Student: The target is a DUF1871 family protein from an unclassified Paenibacillus: MNISYDKVEDVINKWDPINLFPLFPPDEYKKEIDFIANFTKKSNDTKEIANYIYVIFTEHFGETVFDKDRDECLTIANSLLE

The starting nanobody, numbered sequentially along its chain, is: QVQLVESGGGSVQAGGSLRLSCAASGYTGSILFMAWFRQAPGKGDERVAVIYTGSSNPNYADSVKGRFTISQDNAKNTVYLQMNSLKPEDTALYYCASGRRLGKGDYEENWGQGTQVTVSS

A model of the two together, with the target as the first chain:
């Protein structure tokens, strides 16, 4: 499965887990999208992708700000593979 | 009442530096983010920099990367913007914003009045 950058961008921006839009510019998640898109070139495993989403958002925003759980990240990973 | 007070604006020659401060007072609750915005004449608002509580990974507008640095004093609910290598196009009203956490994934915006930065060529 080849998940395009545009697909990752669309899914992550619609998810908006920090609730940044529309206050912040539409590229606010660019770092996270870049990392996730690159990871999906290396893995099609839904559980691996979900864990990576959880880790990258936790690292970039911190546990105080990013308050979504791993089950929600799994839902997002499934959306990427549709 | 939450108030955000900016200071440190002024006039400077191109290539110069300024340091802005934004102090929050009257705050009751946790802060989600503190950010700097600017509005140049005839332009819309631009998010210049943001720092998220508990994170060491700030975001910057492309136009200021490498020149501006946002930092935070955790003890004082104060955020700073160090602006180096200033250009005339950085001329704007700079104002800060904070997100006060309301619940899971939600926040109330608070805004300062702004401080003018003018960069002469």
């Amino acid at each position: 499965m080849n998940i395009s950058y545009d697909k990752v961008e669309d899914v992550i921006n619609k998810w908006d887990p920090i609730n940044l839009f529309p206050l912040f510019p539409p590229d606010e998640y660019k770092k996270e999208i870049d990392f996730i898109a690159n990871f999906t070139k290396k893995s099609n495993d839904t559980k691996e992708i979900a864990n990576y989403i959880y880790v990258i958002f936790t690292e970039h925003f911190g546990e105080t700000v990013f308050d979504k759980d791993r089950d929600e990240c799994l839902t997002i990973a499934n959306s990427l593979l549709e | 009442q939450v108030q955000l007070v900016e200071s440190g604006g002024g006039s400077v020659q191109a290539g110069g530096s300024l340091r802005l401060s934004c102090a929050a007072s009257g705050y009751t609750g946790s802060i989600l983010f503190m950010a700097w915005f600017r509005q140049a004449p005839g332009k819309g608002d631009e998010r210049v920099a943001v720092i998220y509580t508990g994170s060491s990974n700030p975001n910057y507008a492309d136009s200021v990367k490498g020149r501006f640095t946002i930092s935070q004093d955790n003890a004082k609910n104060t955020v700073y913007l160090q602006m180096n290598s200033l250009k005339p196009e950085d001329t704007a009203l700079y104002y800060c914003a904070s997100g006060r956490r309301l619940g899971k994934g939600d926040y109330e915006e608070n805004w300062g009045q702004g401080t003018q930065v003018t960069v002469s060529s």

Tutor: All structures and binding changes here are computed predictions, not observations.

Student: Pro58→Glu + Tyr107→Ile: keep or toss?

Tutor: Keep; predicted binding improves, making this the best design so far. In CDR2, Glu58 retains proline's backbone hydrogen bond to target Lys31. In CDR3, Ile107 still rests against target Asn19 but loses tyrosine's bond to it and contact with target Leu23. Neighboring Asn57 gains a bond to the target's His60 backbone, though the contacts don't clearly explain the improvement.

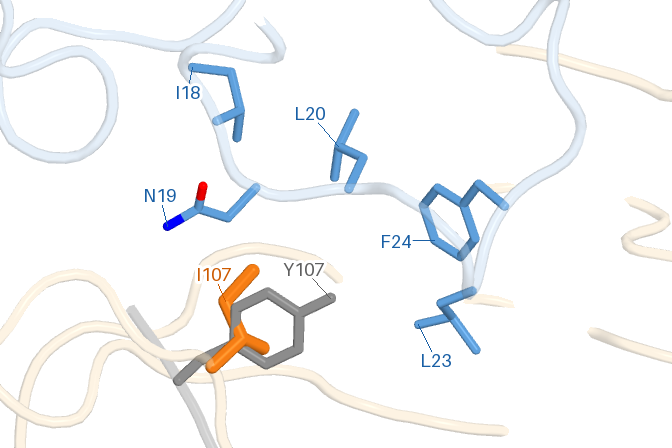
Tyr107→Ile near target Asn19 and Leu23, with the old side chain gray, the new one orange and target residues blue. These views use one predicted model apiece and draw its polar contacts as dashes; the description keeps to bonds found in a majority of the models.

Student: Is the Phe33→Arg variant a weaker or stronger partner?

Tutor: Much weaker, the prediction suggests. Phe33, in CDR1, lies against target Leu23 and Phe24, and with arginine no reliable complex emerges. This greasy patch probably cannot accommodate a charge.

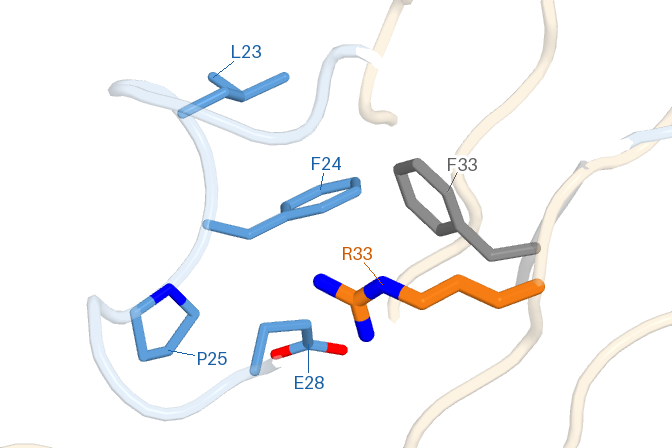
Phe33→Arg near target Leu23 and Phe24.

Student: Is Phe33→Val + Tyr52→Leu + Asp106→Leu predicted to improve on the best design so far?

Tutor: No, it is a large step backward, with no trustworthy binding position. Asp106 only grazes target Asn19, but Phe33 and CDR2's Tyr52 together cover target Leu20, Leu23, Phe24 and Phe61. Removing both rings plausibly hollows out that hydrophobic contact.

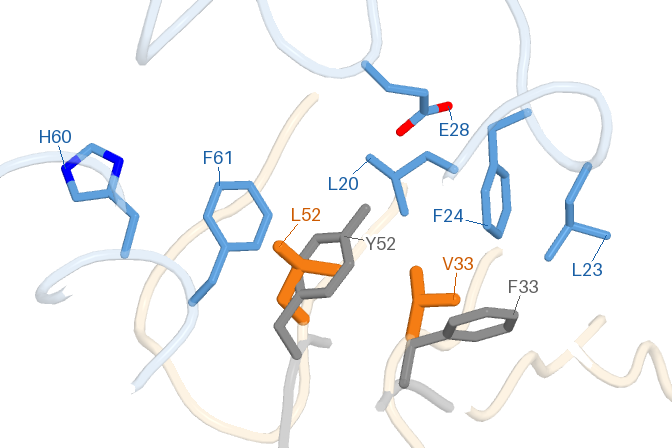
Tyr52→Leu and Phe33→Val near target Leu20, Leu23, Phe24 and Phe61.

Student: Should I expect Asp106→Gly + Glu109→Lys to leave binding intact, or change it?

Tutor: Expect it roughly intact, so neither mutation is carried forward. Gly106 gives up a marginal contact, while position 109 trades touching target Leu23 for a hydrogen bond to the target's Asn19 backbone. These CDR3 acids seem dispensable.

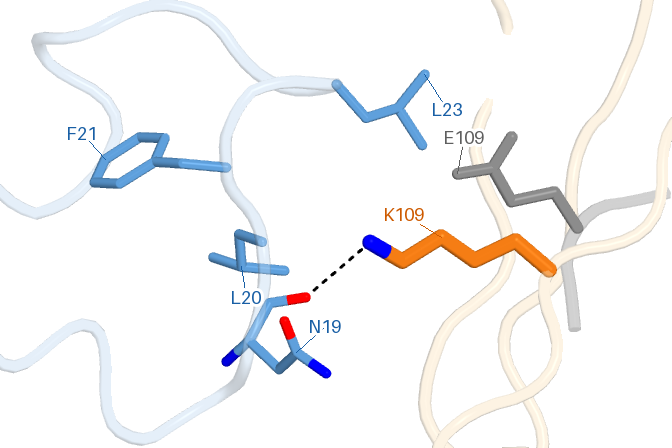
Glu109→Lys near target Asn19 and Leu23.

Student: Keep or toss Ser55→His + Arg101→Val?

Tutor: Toss; computed binding worsens. Ser55, in CDR2, hydrogen-bonds to the target's His60 backbone, and Arg101, in CDR3, to its Val65 backbone. Both replacements merely brush the target, so either lost bond could be responsible.

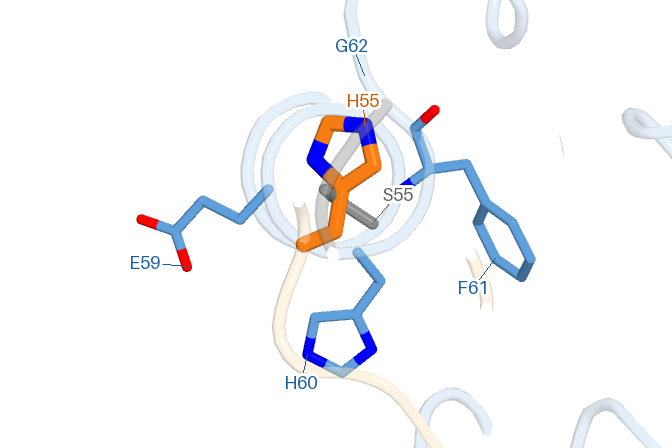
Ser55→His near target His60 and Phe61.

Student: Does Arg101→Lys + Glu109→Tyr make a weaker or stronger partner?

Tutor: Apparently neither, in the prediction, so it is set aside. Lys101 preserves the bond to target Val65 and adds a salt bridge to target Asp67, suggesting that another long, positive side chain can serve here. Tyr109 bonds to the target's Asn19 backbone.

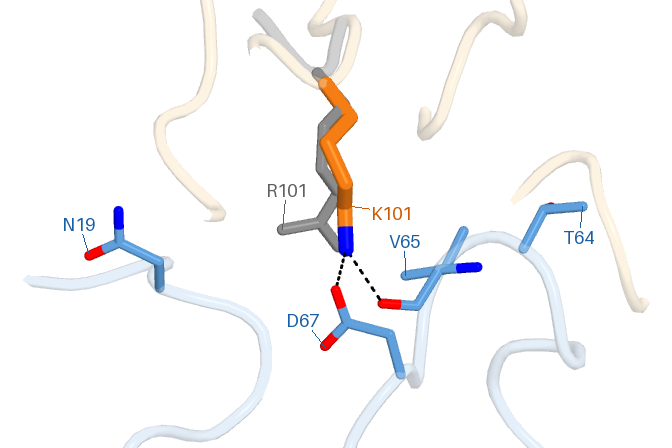
Arg101→Lys near target Val65 and Asp67.

Student: Would Val50→Phe + Asn59→Lys + Ile107→Asn be an improvement?

Tutor: No, predicted binding is far worse, and the complex is uncertain. The original residues all touch the target: Val50 at Phe24, Asn59 through hydrogen bonds to Glu28 and Lys31, and Ile107 at Asn19. Crowding at 50 or repulsion between Lys59 and target Lys31 are possible causes.

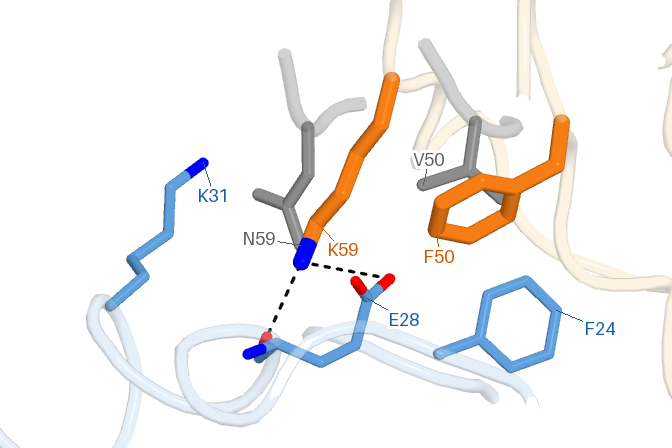
Asn59→Lys and Val50→Phe near target Phe24, Glu28 and Lys31.

Student: Does Glu109→Tyr alone change binding?

Tutor: It leaves modelled binding about the same and is not kept. Tyrosine holds on to target Leu23 and adds the Asn19 backbone bond, but the binder's Phe33 loses touch with Leu23, perhaps offsetting that. This also implies that Arg101→Lys is roughly neutral.

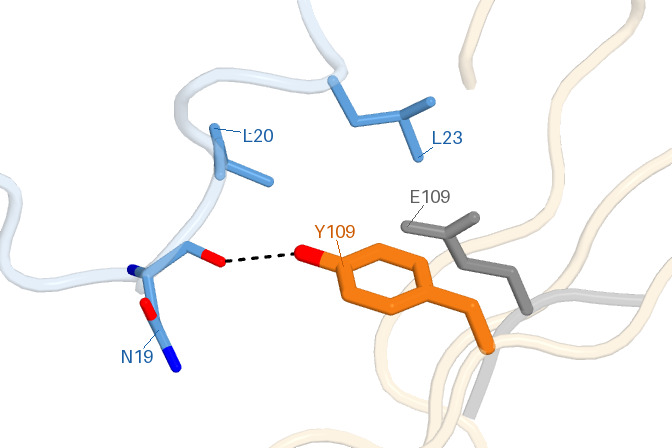
Glu109→Tyr near target Asn19 and Leu23.

Student: Phe33→Leu + Val50→Thr: keep or toss?

Tutor: Toss; predicted binding drops sharply. Leu33 reaches target Phe24 but not Leu23, and the binder's framework Phe37 loses Phe24. Thr50 gains a hydrogen bond to target Glu28, while Asn59 loses its bond to target Lys31. The new polar contact seems poor compensation for thinner hydrophobic coverage.

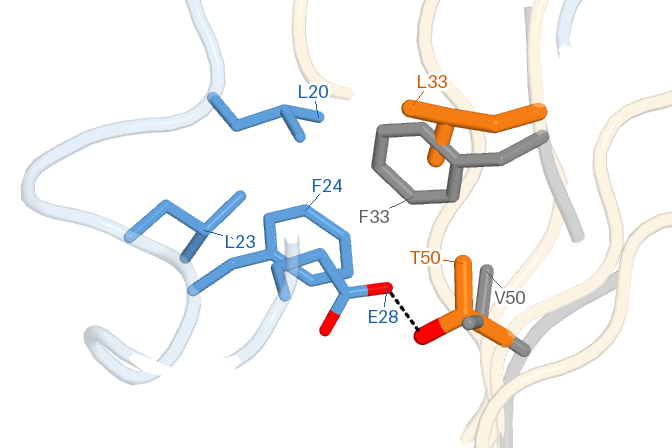
Phe33→Leu and Val50→Thr near target Leu23, Phe24 and Glu28.

Student: Is Tyr52→Phe + Glu58→Thr + Gly99→Arg weaker or stronger?

Tutor: Much stronger, by the prediction, and it becomes the best design so far. Gly99, in CDR3, has no lasting contact, whereas arginine hydrogen-bonds to the backbone of target Asn19 and Phe21 and lies along Leu23. Phe52 gives up target Glu28 and Phe24 but gains Ile18, keeping Leu20 and Phe61. Thr58 retains the backbone bond to target Lys31. Arginine's reach is an attractive explanation, but the three mutations share the credit.

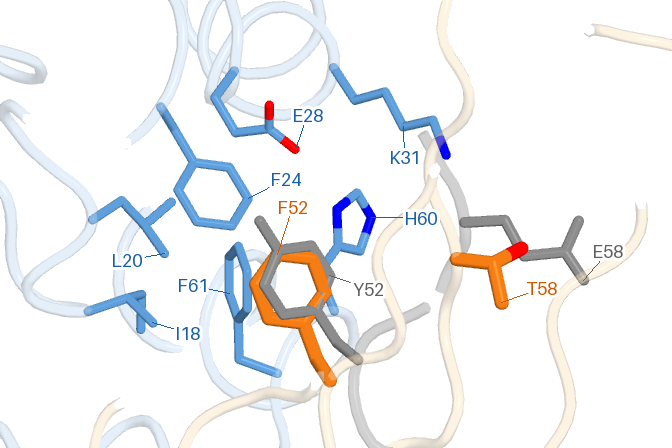
Tyr52→Phe and Glu58→Thr near target Ile18, Leu20, Lys31 and Phe61.

Student: Does Leu32→His + Arg99→Glu improve on that?

Tutor: No, it is a large predicted setback. His32 touches target Val65 as leucine does, but Glu99 loses both backbone bonds and the contact with target Leu23. Glutamate cannot donate hydrogen bonds to backbone carbonyls, which makes it the likelier culprit.

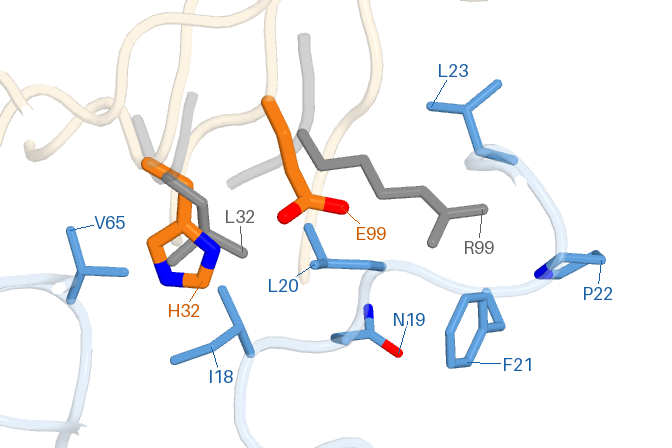
Arg99→Glu and Leu32→His near target Asn19, Phe21, Leu23 and Val65.

Student: Should I expect Gly29→Asp to change binding?

Tutor: Yes, for the better in the prediction, so this is now the best design so far. Neither residue at this CDR1 position makes steady contact with the target, so the contacts offer no explanation.

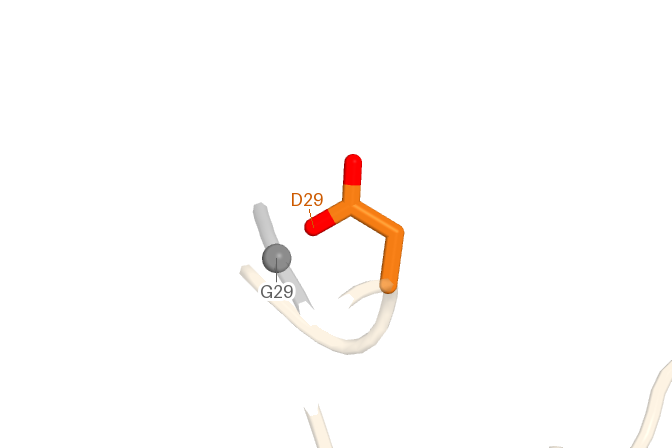
Gly29→Asp, with no target residue close enough to be drawn.

Student: Keep or toss Gly54→Ala + Thr58→Asp?

Tutor: Toss; modelled binding worsens. Gly54, in CDR2, skims the target's surface, while alanine presses against target Gly62 and Val65. Asp58 keeps the backbone bond to target Lys31. Space at 54 may be tight, though aspartate could also contribute.

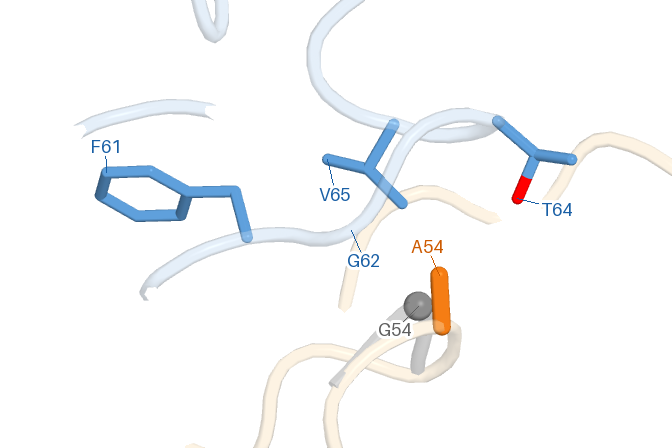
Gly54→Ala near target Gly62 and Val65.

Student: Is Leu32→Phe + Ser55→Asp a weaker or stronger partner?

Tutor: Far weaker, it appears, with no dependable complex predicted. Phenylalanine may be too bulky where Leu32 meets target Val65, and aspartate cannot donate serine's hydrogen bond to the target's His60 backbone.

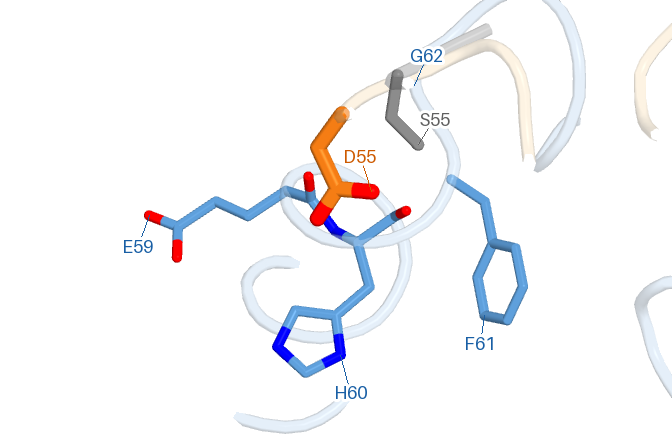
Ser55→Asp near target Glu59, His60 and Phe61.

Student: Is Ile107→Gln predicted to be an improvement?

Tutor: No, a step backward. Isoleucine sits against target Asn19, which glutamine hardly reaches. The binder's Phe33, Phe52 and Arg99 also lose contacts, with target Leu23, Ile18 and Phe21 respectively, so isoleucine may help seat the surrounding interface.

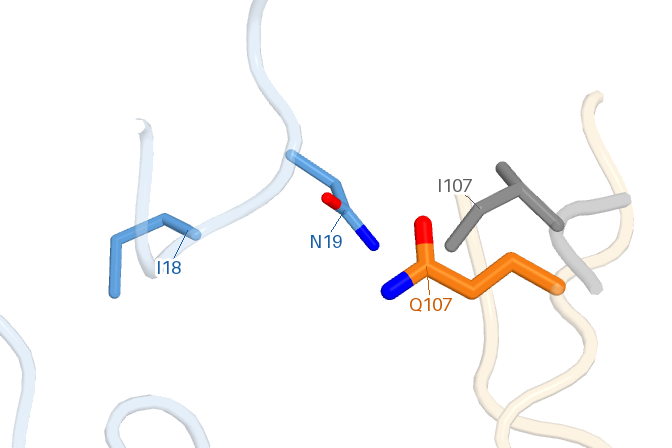
Ile107→Gln near target Ile18 and Asn19.

Student: Would Leu32→Phe + Asn59→Val + Arg101→Gly leave binding intact?

Tutor: No, predicted binding becomes much worse, and the binder's placement is unresolved. Arg101 by now hydrogen-bonds to target Pro17, Asn19 and Val65 and forms a salt bridge with Asp67. Glycine can replace none of that, nor can valine supply Asn59's bonds to target Glu28 and Lys31. Phe32 may add crowding.

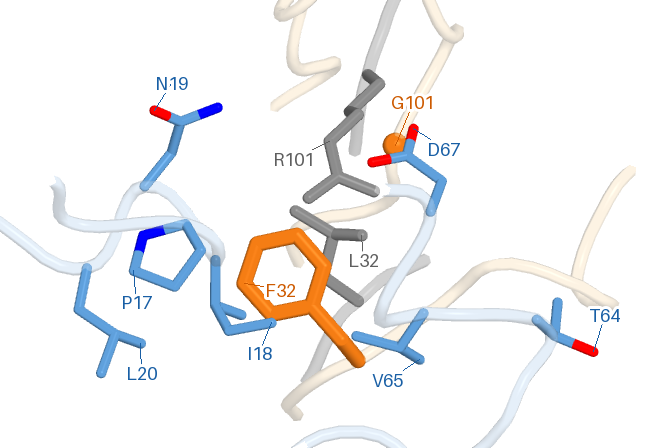
Arg101→Gly and Leu32→Phe near target Pro17, Asn19, Val65 and Asp67.

Student: Phe33→Leu + Asn57→Tyr + Arg101→His: keep or toss?

Tutor: Toss; computed binding falls steeply. Tyr57 makes more contacts than asparagine, including hydrogen bonds to target Glu32 and His60. But Leu33 loses target Leu20 and Leu23, and His101 makes no lasting contact. Those losses probably outweigh anything tyrosine offers.

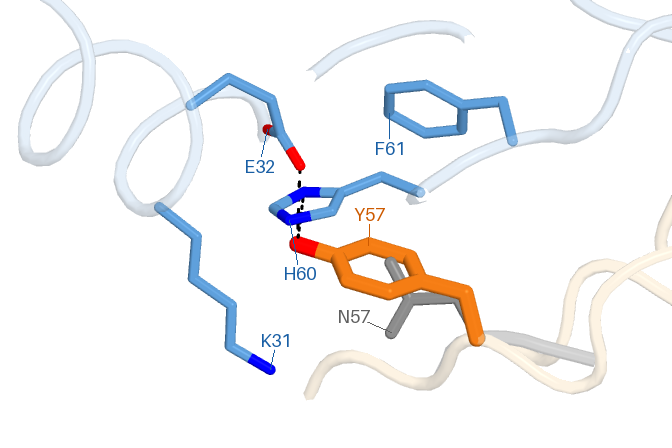
Asn57→Tyr near target Lys31, Glu32, His60 and Phe61.

Student: Is Val50→His + Ser55→Arg + Asn59→Tyr weaker or stronger?

Tutor: Much weaker in the prediction, which finds no convincing complex. Three compact CDR2 residues, facing target Phe24, His60 and the Glu28–Lys31 pair, all become larger. Crowding is plausible, but no single mutation can be blamed.

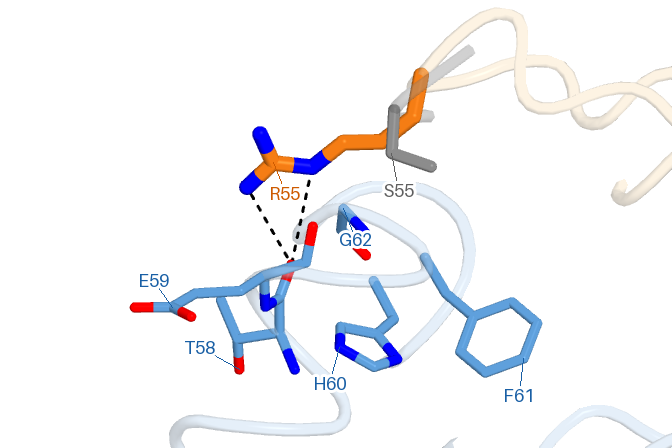
Ser55→Arg near target Glu59, His60 and Phe61.

Student: Does Gly54→Trp improve on the best design so far?

Tutor: No, it is a large predicted step backward. Tryptophan gains contact with target Thr64, but the binder's Phe33, Phe52 and Arg99 lose their contacts with target Leu23, Ile18 and Phe21. The ring probably pushes the binder out of position, consistent with limited room at 54.

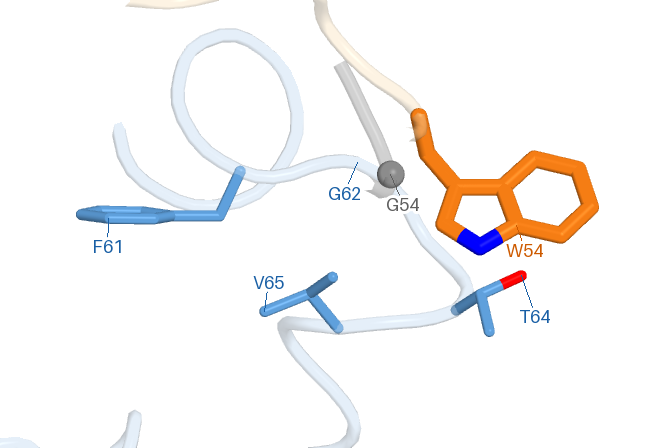
Gly54→Trp near target Gly62, Thr64 and Val65.

Student: Which design comes out best overall?

Tutor: The one carrying Gly29→Asp + Tyr52→Phe + Pro58→Thr + Gly99→Arg + Tyr107→Ile. It is predicted to bind far better than the start, with a confidently modelled interface: QVQLVESGGGSVQAGGSLRLSCAASGYTDSILFMAWFRQAPGKGDERVAVIFTGSSNTNYADSVKGRFTISQDNAKNTVYLQMNSLKPEDTALYYCASRRRLGKGDIEENWGQGTQVTVSS

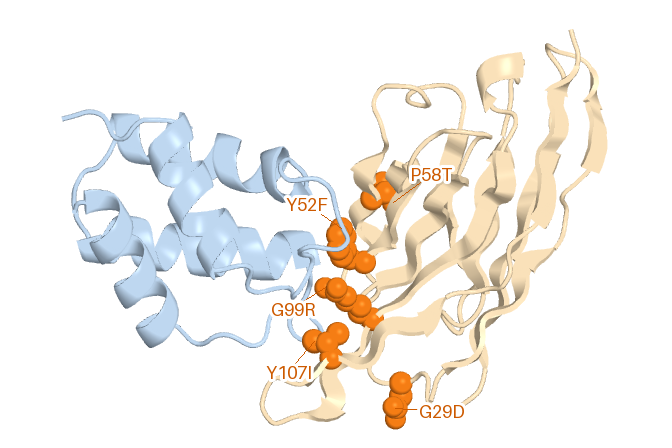
The final complex, with the target pale blue, the binder pale orange and side chains that differ from the start as orange spheres.

Student: What does this target want from a binder?

Tutor: The predictions favor hydrophobic cover for the target's Ile18, Leu20, Leu23, Phe24 and Phe61, supplied by the binder's Phe33, Phe52 and Val50, with framework Phe37 and Trp111. They favor long, positive hydrogen-bond donors at binder positions 99 and 101, facing the target's backbone around Asn19 and its Asp67. Compact polar Ser55 and Asn59 suit target His60, Glu28 and Lys31, while framework Arg47 pairs with Glu28. Ile107 is preferred to glutamine, and Asp29 helps for reasons the contacts don't show.

They disfavor charge at 33, bulk at 54 and, less certainly because the mutations come in combination, smaller residues at 33, acid at 99 and enlargement at 32, 50, 55 or 59. Binder positions 106 and 109 look tolerant, but an extra hydrogen bond at 109 brings no predicted gain.